The starting design was a 66-residue minibinder directed against salmonid profilin, a member of a family of actin-binding proteins.

Target sequence: MFSPHQQGMALPSLQHYVDRLMFEGQCADCALVNVSTRRVMAATPGGSLEHLTRREIRRILARKREAIQTQGVSLGGLRCALVRDNMVTPGERSMDLRTKHRPSRGVAVRRTRHLLLVLLGNRGISSGFLNHKAYQMAACLRNAGSSQLA

Starting binder sequence: MIEKFENFTKKQKRIFLKSFLNFAEEVSELKGRELSEKEIEEAFEFHTKLFFGELDISFEEFLKSI

Structure prediction before any mutation:
């Protein structure tokens, strides 16, 4: 579990931001991943996304997108179909996906400088809406003085 | 305050309270001591503002204040 004290920073833990997203009720699961280490730093307890693997994260972050576009991705064991890939698009750094297992759920991925935000939506929630929530969360992390994390 | 807790569902209240309890434990660990009753009240006020995105001071400033 990520702790600001362990890194010499006086910041609230990333788990608070996960809890806030879950409080809002649009997400079924979410995770915040450190881009450099590819480790899950905070996630919904008991959800699939806390089990994101380094291989899954590396595939999401790869510069060459062909494998994702032709073969799809797995996220915490959830097989997903790609809807829209802007991960290597300057100024965007996001992906929209849907789970293949029924009932299908929207998935949004957004990269900041230091974090990868992965959100799984409740039934009826679009991946585009989830990407907006991820964008808002990235802004919150910056405003909280978390420049070292965002 | 920012929103009335009585308007939240039971699930929302549980998420919020668990978040606060974890926050209070984190503050206690960072200070290296248990928090007084007054300090717990101050931590609750800070956490509430943090949780709803309405902070008026930084976490570092809060820690220095207690």
């Amino acid at each position: 579990m990520f702790s600001p004290h362990q890194q010499g920073m006086a910041l609230p833990s990333l788990q608070h931001y996960v809890d806030r997203l879950m409080f809002e009720g649009q997400c079924a699961d979410c995770a915040l991943v450190n881009v450099s280490t590819r480790r899950v730093m905070a996630a919904t307890p008991g959800g699939s996304l806390e089990h994101l693997t380094r291989r899954e994260i590396r595939r999401i972050l790869a510069r060459k997108r062909e494998a994702i576009q032709t073969q799809g991705v797995s996220l915490g064991g959830l097989r997903c179909a790609l809807v829209r890939d802007n991960m290597v698009t300057p100024g965007e750094r996001s992906m929209d996906l849907r789970t293949k297992h029924r009932p299908s759920r929207g998935v949004a991925v957004r990269r900041t400088r230091h974090l990868l935000l992965v959100l799984l939506g409740n039934r009826g929630i679009s991946s585009g809406f989830l990407n907006h929530k991820a964008y808002q969360m990235a802004a919150c992390l910056r405003n909280a003085g978390s420049s070292q994390l965002a | 305050m920012i929103e009335k807790f009585e308007n939240f569902t039971k699930k929302q209240k549980r998420i919020f309270l668990k978040s606060f309890l974890n926050f209070a434990e984190e503050v206690s660990e960072l200070k290296g001591r248990e928090l007084s009753e007054k300090e717990i009240e101050e931590a609750f006020e800070f956490h509430t503002k943090l949780f709803f995105g309405e902070l008026d001071i930084s976490f570092e400033e809060f820690l220095k204040s207690i």

The binder lay against a helix near the target's N-terminus and the loop preceding it. Binder Phe8, Gln12, Ile15, Phe51 and Phe52 surrounded target Phe23, with Gln12 hydrogen-bonding to its backbone. Binder Ile15, Ser19 and Phe51 met target Asp19, while Ile15 also reached Met22 and Phe51 reached Arg20. Along the target's loop, binder Leu50 rested on Pro12, and binder Phe59 on Ala10 and Leu11.

All structures and binding changes were predicted computationally, and none was confirmed by measurement. Each variant was built on, and compared with, the best design so far, termed the template.

## Variant 1: L50W

Leu50, in the binder's third helix, had touched target Pro12. In terms of predicted binding, L50W was a large improvement, and it entered the template. The tryptophan packed against target Leu11, His16, Tyr17 and Arg20, with a backbone hydrogen bond involving Arg20. The pose shifted, bringing binder Ser19 into a hydrogen bond with target His16, binder Phe23 onto Leu11 and binder Glu26 onto Pro12. The broad indole probably bridged the target's loop and helix as leucine could not.

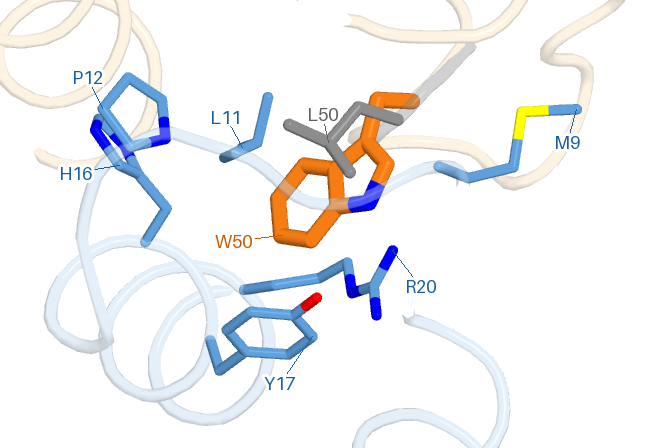
L50W is shown near target Met9, Leu11, Pro12, His16, Tyr17 and Arg20, with the old side chain gray, the new one orange and target residues blue. The close-ups each come from a single predicted structure, whose polar contacts are dashed; the description keeps to bonds found in a majority of the models.

## Variant 2: E26S and E60M

Glu26, in the binder's second helix, had packed against target Pro12 and His16 and hydrogen-bonded to Ser13 and His16; Glu60, in the fourth, had no stable contact. With E26S and E60M, the target was predicted to be held more weakly, and the template was retained. Ser26 only grazed Pro12, and Met60 made no lasting contact. Serine was probably too short to replace the hydrogen bonds, although the mutations were not separated.

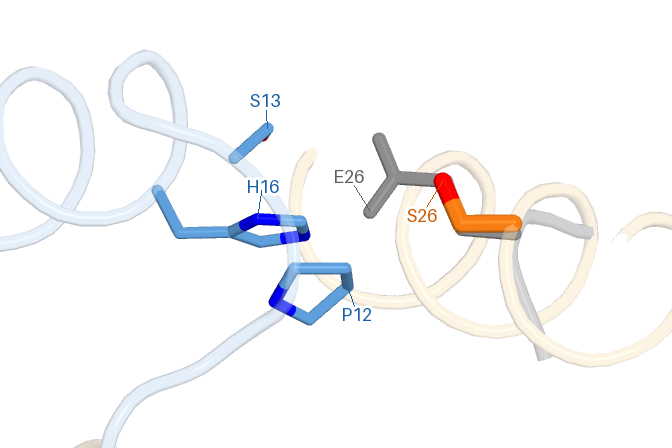
E26S is shown with target Pro12, Ser13 and His16.

## Variant 3: F8Y

Phe8, in a binder loop, had rested on target Phe23. Carrying F8Y, the binder was predicted to bind much like the template, which was kept. Tyrosine preserved the contact, suggesting that the ring mattered more than the added hydroxyl.

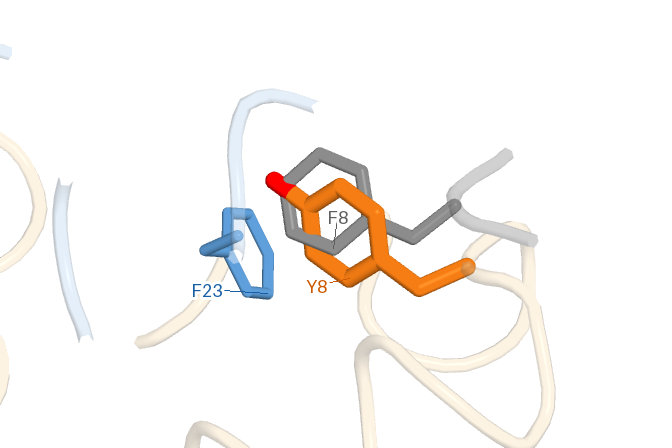
F8Y is shown with target Phe23.

## Variant 4: R14K

Arg14, in the binder's second helix, had no persistent target contact. In computed binding, R14K was neither a gain nor a loss, and it was not adopted. Lysine likewise stayed clear of the target and conserved the charge, which probably left the interface undisturbed.

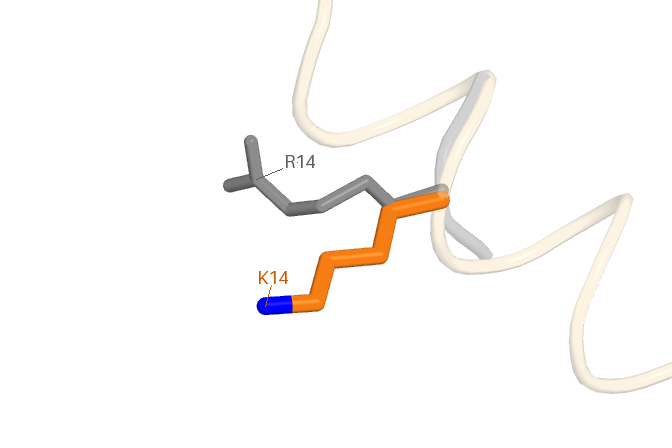
R14K is shown, with no target residue near enough to draw.

## Variant 5: L55V and E60G

Binder loop residue Leu55 had touched target Met9, whereas binder Glu60 had no regular partner. With L55V and E60G, the target was expected to be held more tightly, and both joined the template. Val55 had no stable contact in this model, and Gly60 only brushed Met9. The contacts did not explain the gain, nor could either mutation be credited alone.

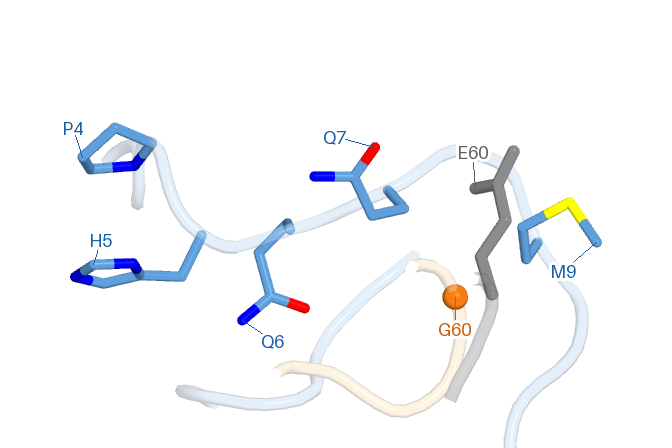
E60G is shown with target Pro4, His5, Gln6, Gln7 and Met9.

## Variant 6: S19P and F59M

Ser19, in the binder's second helix, had hydrogen-bonded to target His16 and touched Asp19; Phe59, in the fourth, had covered target Leu11 and Pro12. Carrying S19P and F59M, the binder was predicted to bind far worse, and both were discarded. Pro19 scarcely reached Asp19, and Met59 moved to target Met9. As the pose shifted, binder Phe16 left target Phe23, and binder Glu26 lost its hydrogen bonds. Proline may have distorted the helix, though losing the ring at position 59 could also have contributed.

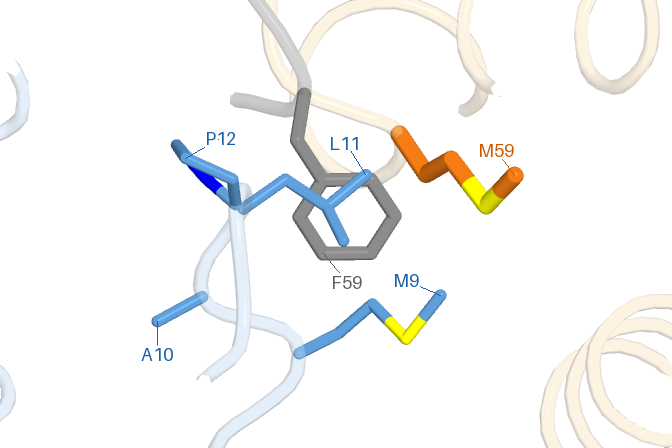
F59M is shown with target Met9, Ala10, Leu11 and Pro12.

## Variant 7: E26G

Binder Glu26 had hydrogen-bonded to target Ser13 and His16 and lain against the latter. In predicted binding, E26G was a large step backward, leaving the template unchanged. Glycine made no lasting contact, and binder Ser19 exchanged its hydrogen bond to target His16 for one involving the backbone. Removal of the carboxylate was the likely cause, perhaps compounded by glycine's poor helix propensity.

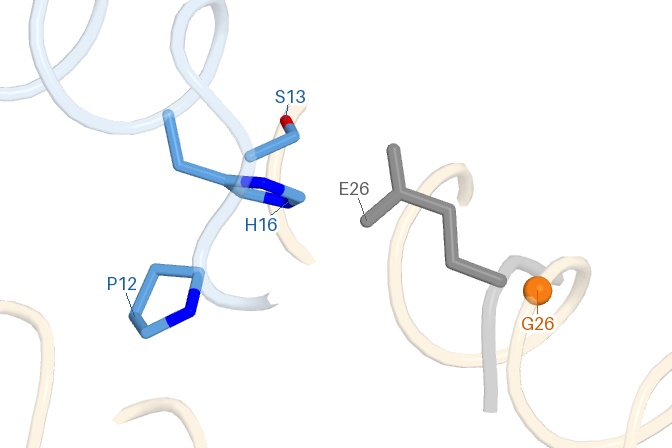
E26G is shown with target Pro12, Ser13 and His16.

## Variant 8: F23Y

The binder's own Phe23, in its second helix, had lightly touched target Pro12 and His16. With F23Y, the target was predicted to be held far more weakly, so the template stood. Tyrosine packed against target Ala10 and hydrogen-bonded to its backbone, but the binder took a different pose. The hydroxyl may not have fitted the original arrangement, and its new bond apparently did not compensate.

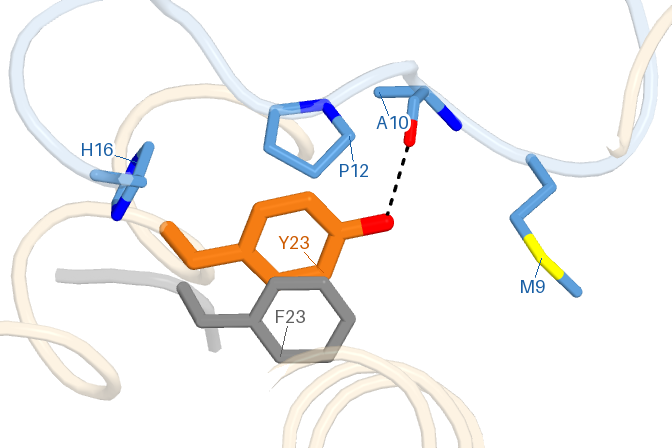
Binder mutation F23Y is shown with target Met9, Ala10, Pro12 and His16.

## Variant 9: F16K and E61K

Phe16, in the binder's second helix, had packed against target Phe23; Glu61, in the fourth, had no stable contact. Carrying F16K and E61K, the binder was expected to bind far worse, and neither was kept. No reliable pose emerged. A charge in the hydrophobic cluster around target Phe23 was a plausible cause, but the charge reversal at position 61 could not be excluded.

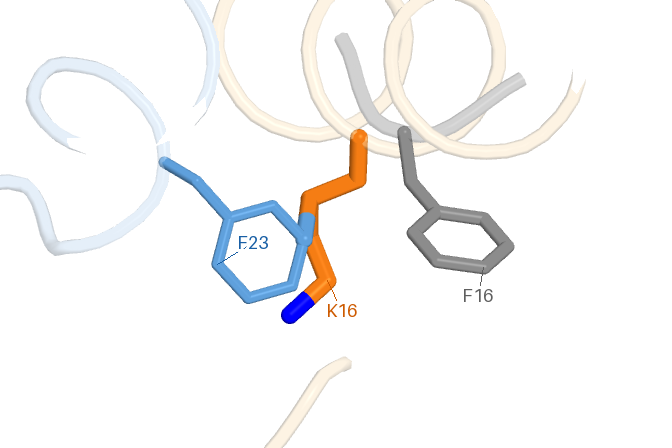
F16K is shown with target Phe23.

## Variant 10: F51L and L63E

Phe51, in the binder's third helix, had spanned target Asp19, Arg20 and Phe23; Leu63, in the fourth, had no regular target partner. In modelled binding, F51L with L63E was a step backward and was set aside. Leu51 kept the same partners, and Glu63 found none. The pose shifted: binder Ser19 gained a hydrogen bond to target Asp19, but binder Phe16 left target Phe23, and binder Phe59 traded Leu11 for His16. Leucine may have filled the site less well, or Glu63 may have disturbed the binder's own packing.

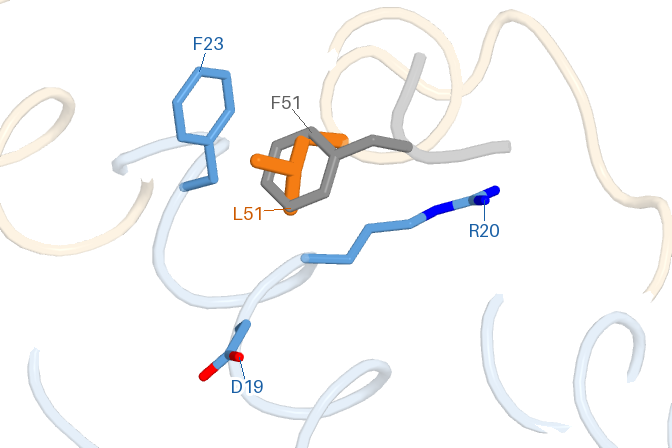
F51L is shown with target Asp19, Arg20 and Phe23.

## Variant 11: F51W and S58M

Binder Phe51 had lain across target Asp19, Arg20 and Phe23, while binder loop residue Ser58 had skimmed target Gln7. With F51W and S58M, the target was predicted to be held about equally tightly, and the template was retained. Trp51 kept the same partners. Binder Met58 and Val55 packed against target Met9, whose backbone hydrogen-bonded to binder Trp50. However, binder Phe52 left target Phe23 and binder Phe59 left Leu11, so gains and losses may have cancelled.

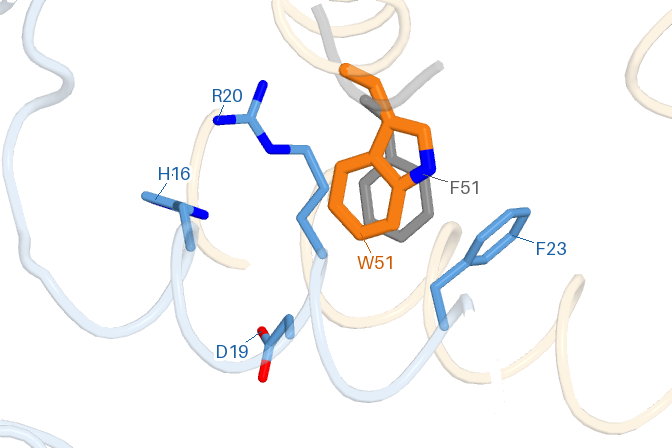
F51W is shown with target His16, Asp19, Arg20 and Phe23.

## Variant 12: N22K and H47F

Asn22 and His47, in the binder's second and third helices, had each made only glancing contact with target His16. Carrying N22K and H47F, the binder was predicted to bind better, and both were carried forward. Lys22 packed against target Gln15 and His16, Phe47 against Leu11 and His16, and binder Ser19 gained a hydrogen bond to Asp19. The long lysine chain and nonpolar ring probably enclosed His16 more fully, although their individual contributions were unresolved.

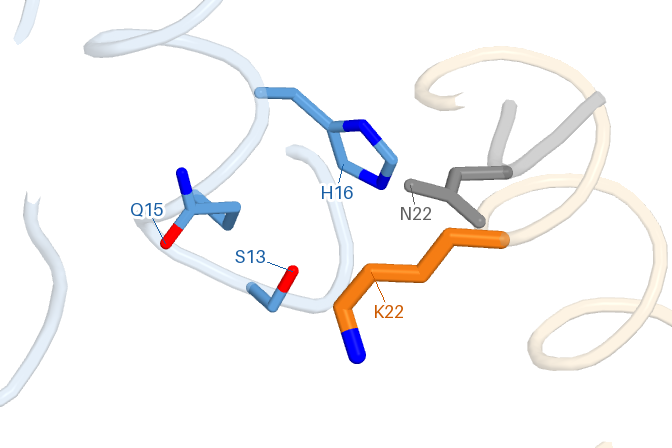
N22K is shown with target Ser13, Gln15 and His16.

## Variant 13: E26H

In the new template, binder Glu26 still touched target Pro12 and His16 and hydrogen-bonded to Ser13 and His16. In computed binding, E26H was a large setback and was rejected. Histidine contacted target Phe2 instead. Binder Lys22 lost its packing against target His16, although binder Ser19 gained a backbone hydrogen bond with that residue. The imidazole apparently could not reproduce the flexible carboxylate's bonding.

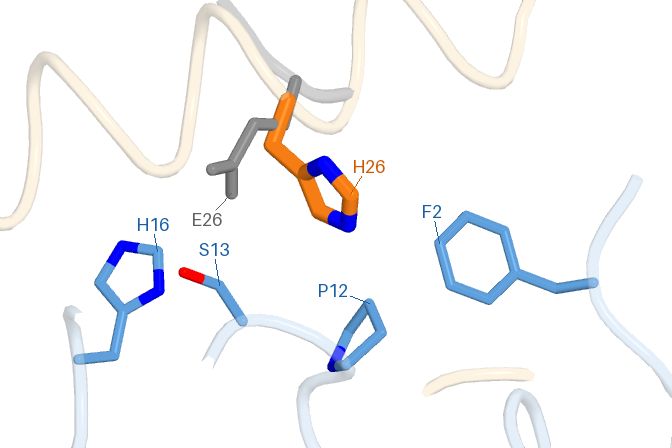
E26H is shown with target Phe2, Pro12, Ser13 and His16.

## Variant 14: F51H

Binder Phe51 had contacted target Asp19, Arg20 and Phe23. With F51H, the target was expected to be held more weakly, and phenylalanine was kept. Histidine retained Arg20 and Phe23 but lost Asp19; binder Phe52 also left target Phe23, and binder Glu26 lost its bond to Ser13. Together with the leucine and tryptophan variants, this suggested that the site preferred a large, hydrophobic ring.

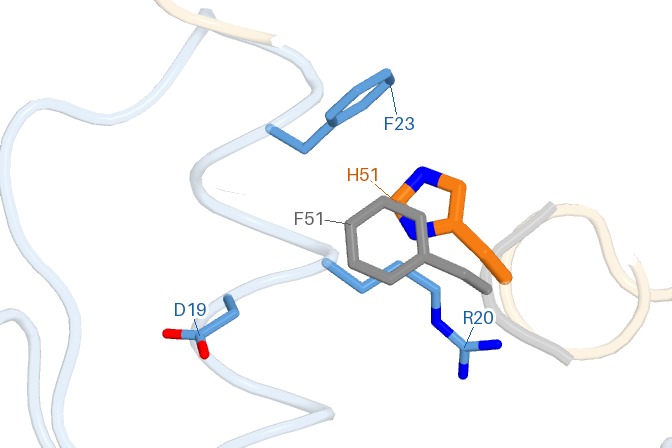
F51H is shown with target Asp19, Arg20 and Phe23.

## Variant 15: I15F and W50E

Ile15, in the binder's second helix, had touched target Asp19, Met22 and Phe23. Binder Trp50 had contacted target Met9, Leu11, His16, Tyr17 and Arg20, with a backbone hydrogen bond involving the last. Carrying I15F and W50E, the binder was predicted to bind far worse, and neither was adopted. The complex could not be modelled with confidence. Given the earlier gain from L50W, replacing the indole with a charged group was probably damaging, though Phe15 may also have crowded its site.

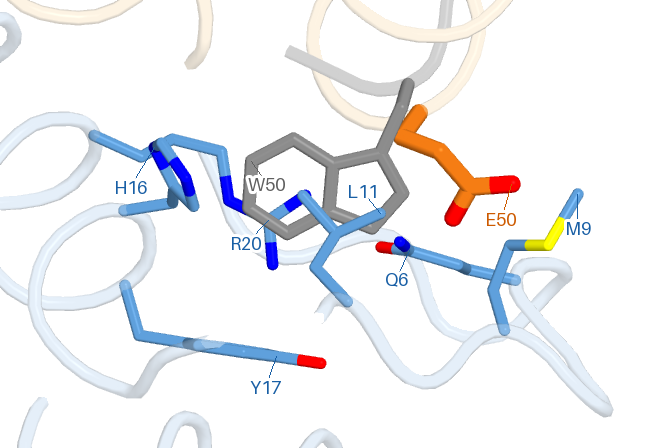
W50E is shown with target Gln6, Met9, Leu11, His16, Tyr17 and Arg20, the variant being laid onto the earlier design's pose.

## Variant 16: E26T

Binder Glu26 had rested on target Pro12 and His16 while hydrogen-bonding to Ser13 and His16. In predicted binding, E26T was a step backward, and the template stood. Threonine only brushed Pro12. Like serine, it offered a hydroxyl but probably lacked the reach to make glutamate's hydrogen bonds.

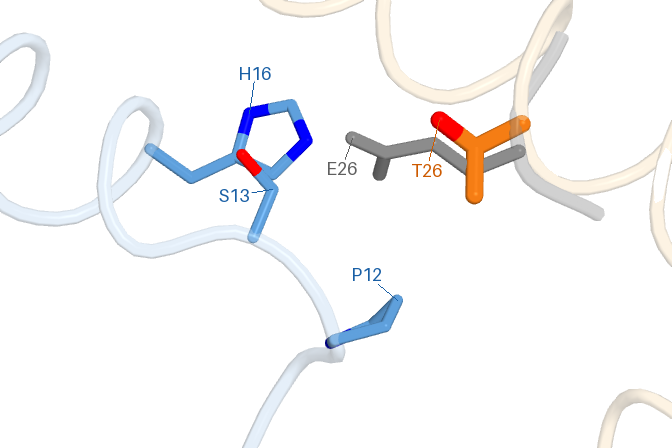
E26T is shown with target Pro12, Ser13 and His16.

## The final design and the target's preferences

The best design was variant 12, which combined N22K, H47F, L50W, L55V and E60G. It had a confidently modelled interface and was predicted to bind far better than the starting design.

Final binder sequence: MIEKFENFTKKQKRIFLKSFLKFAEEVSELKGRELSEKEIEEAFEFFTKWFFGEVDISFGEFLKSI

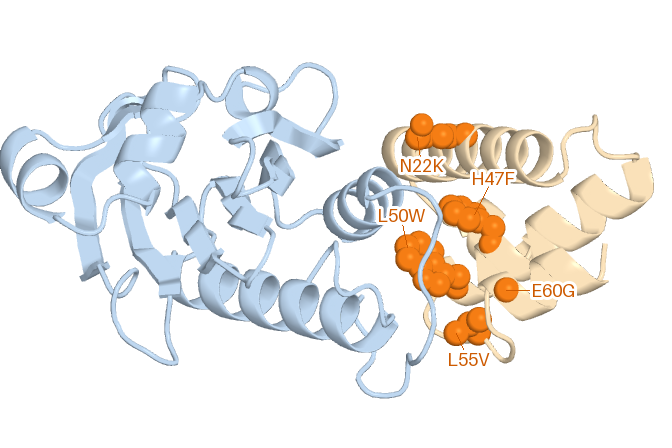
The final complex is shown with the target pale blue, the binder pale orange and side chains differing from the start as orange spheres.

The predictions favored tryptophan at binder position 50, bridging the target's loop and helix, and glutamate at 26, hydrogen-bonding to target Ser13 and His16. Around target His16, they favored binder Lys22 and Phe47 as a pair, alongside the hydrogen-bonding Ser19. Target Phe23 was best served by a largely hydrophobic cluster of binder Phe8, Ile15, Phe16, Phe51 and Phe52, with Gln12 bonding to its backbone. Tyrosine was tolerated at 8, as was tryptophan at 51 when accompanied by S58M. Binder Phe23 and Phe59 covered the target's loop around Pro12.

The predictions disfavored every replacement tried for binder Glu26, tyrosine at 23 and histidine at 51. On the less certain evidence of paired mutations, they also argued against charges at 16 or 50, proline at 19 and leucine at 51. A new hydrogen bond was not sufficient for a predicted gain when the established pose or packing was lost.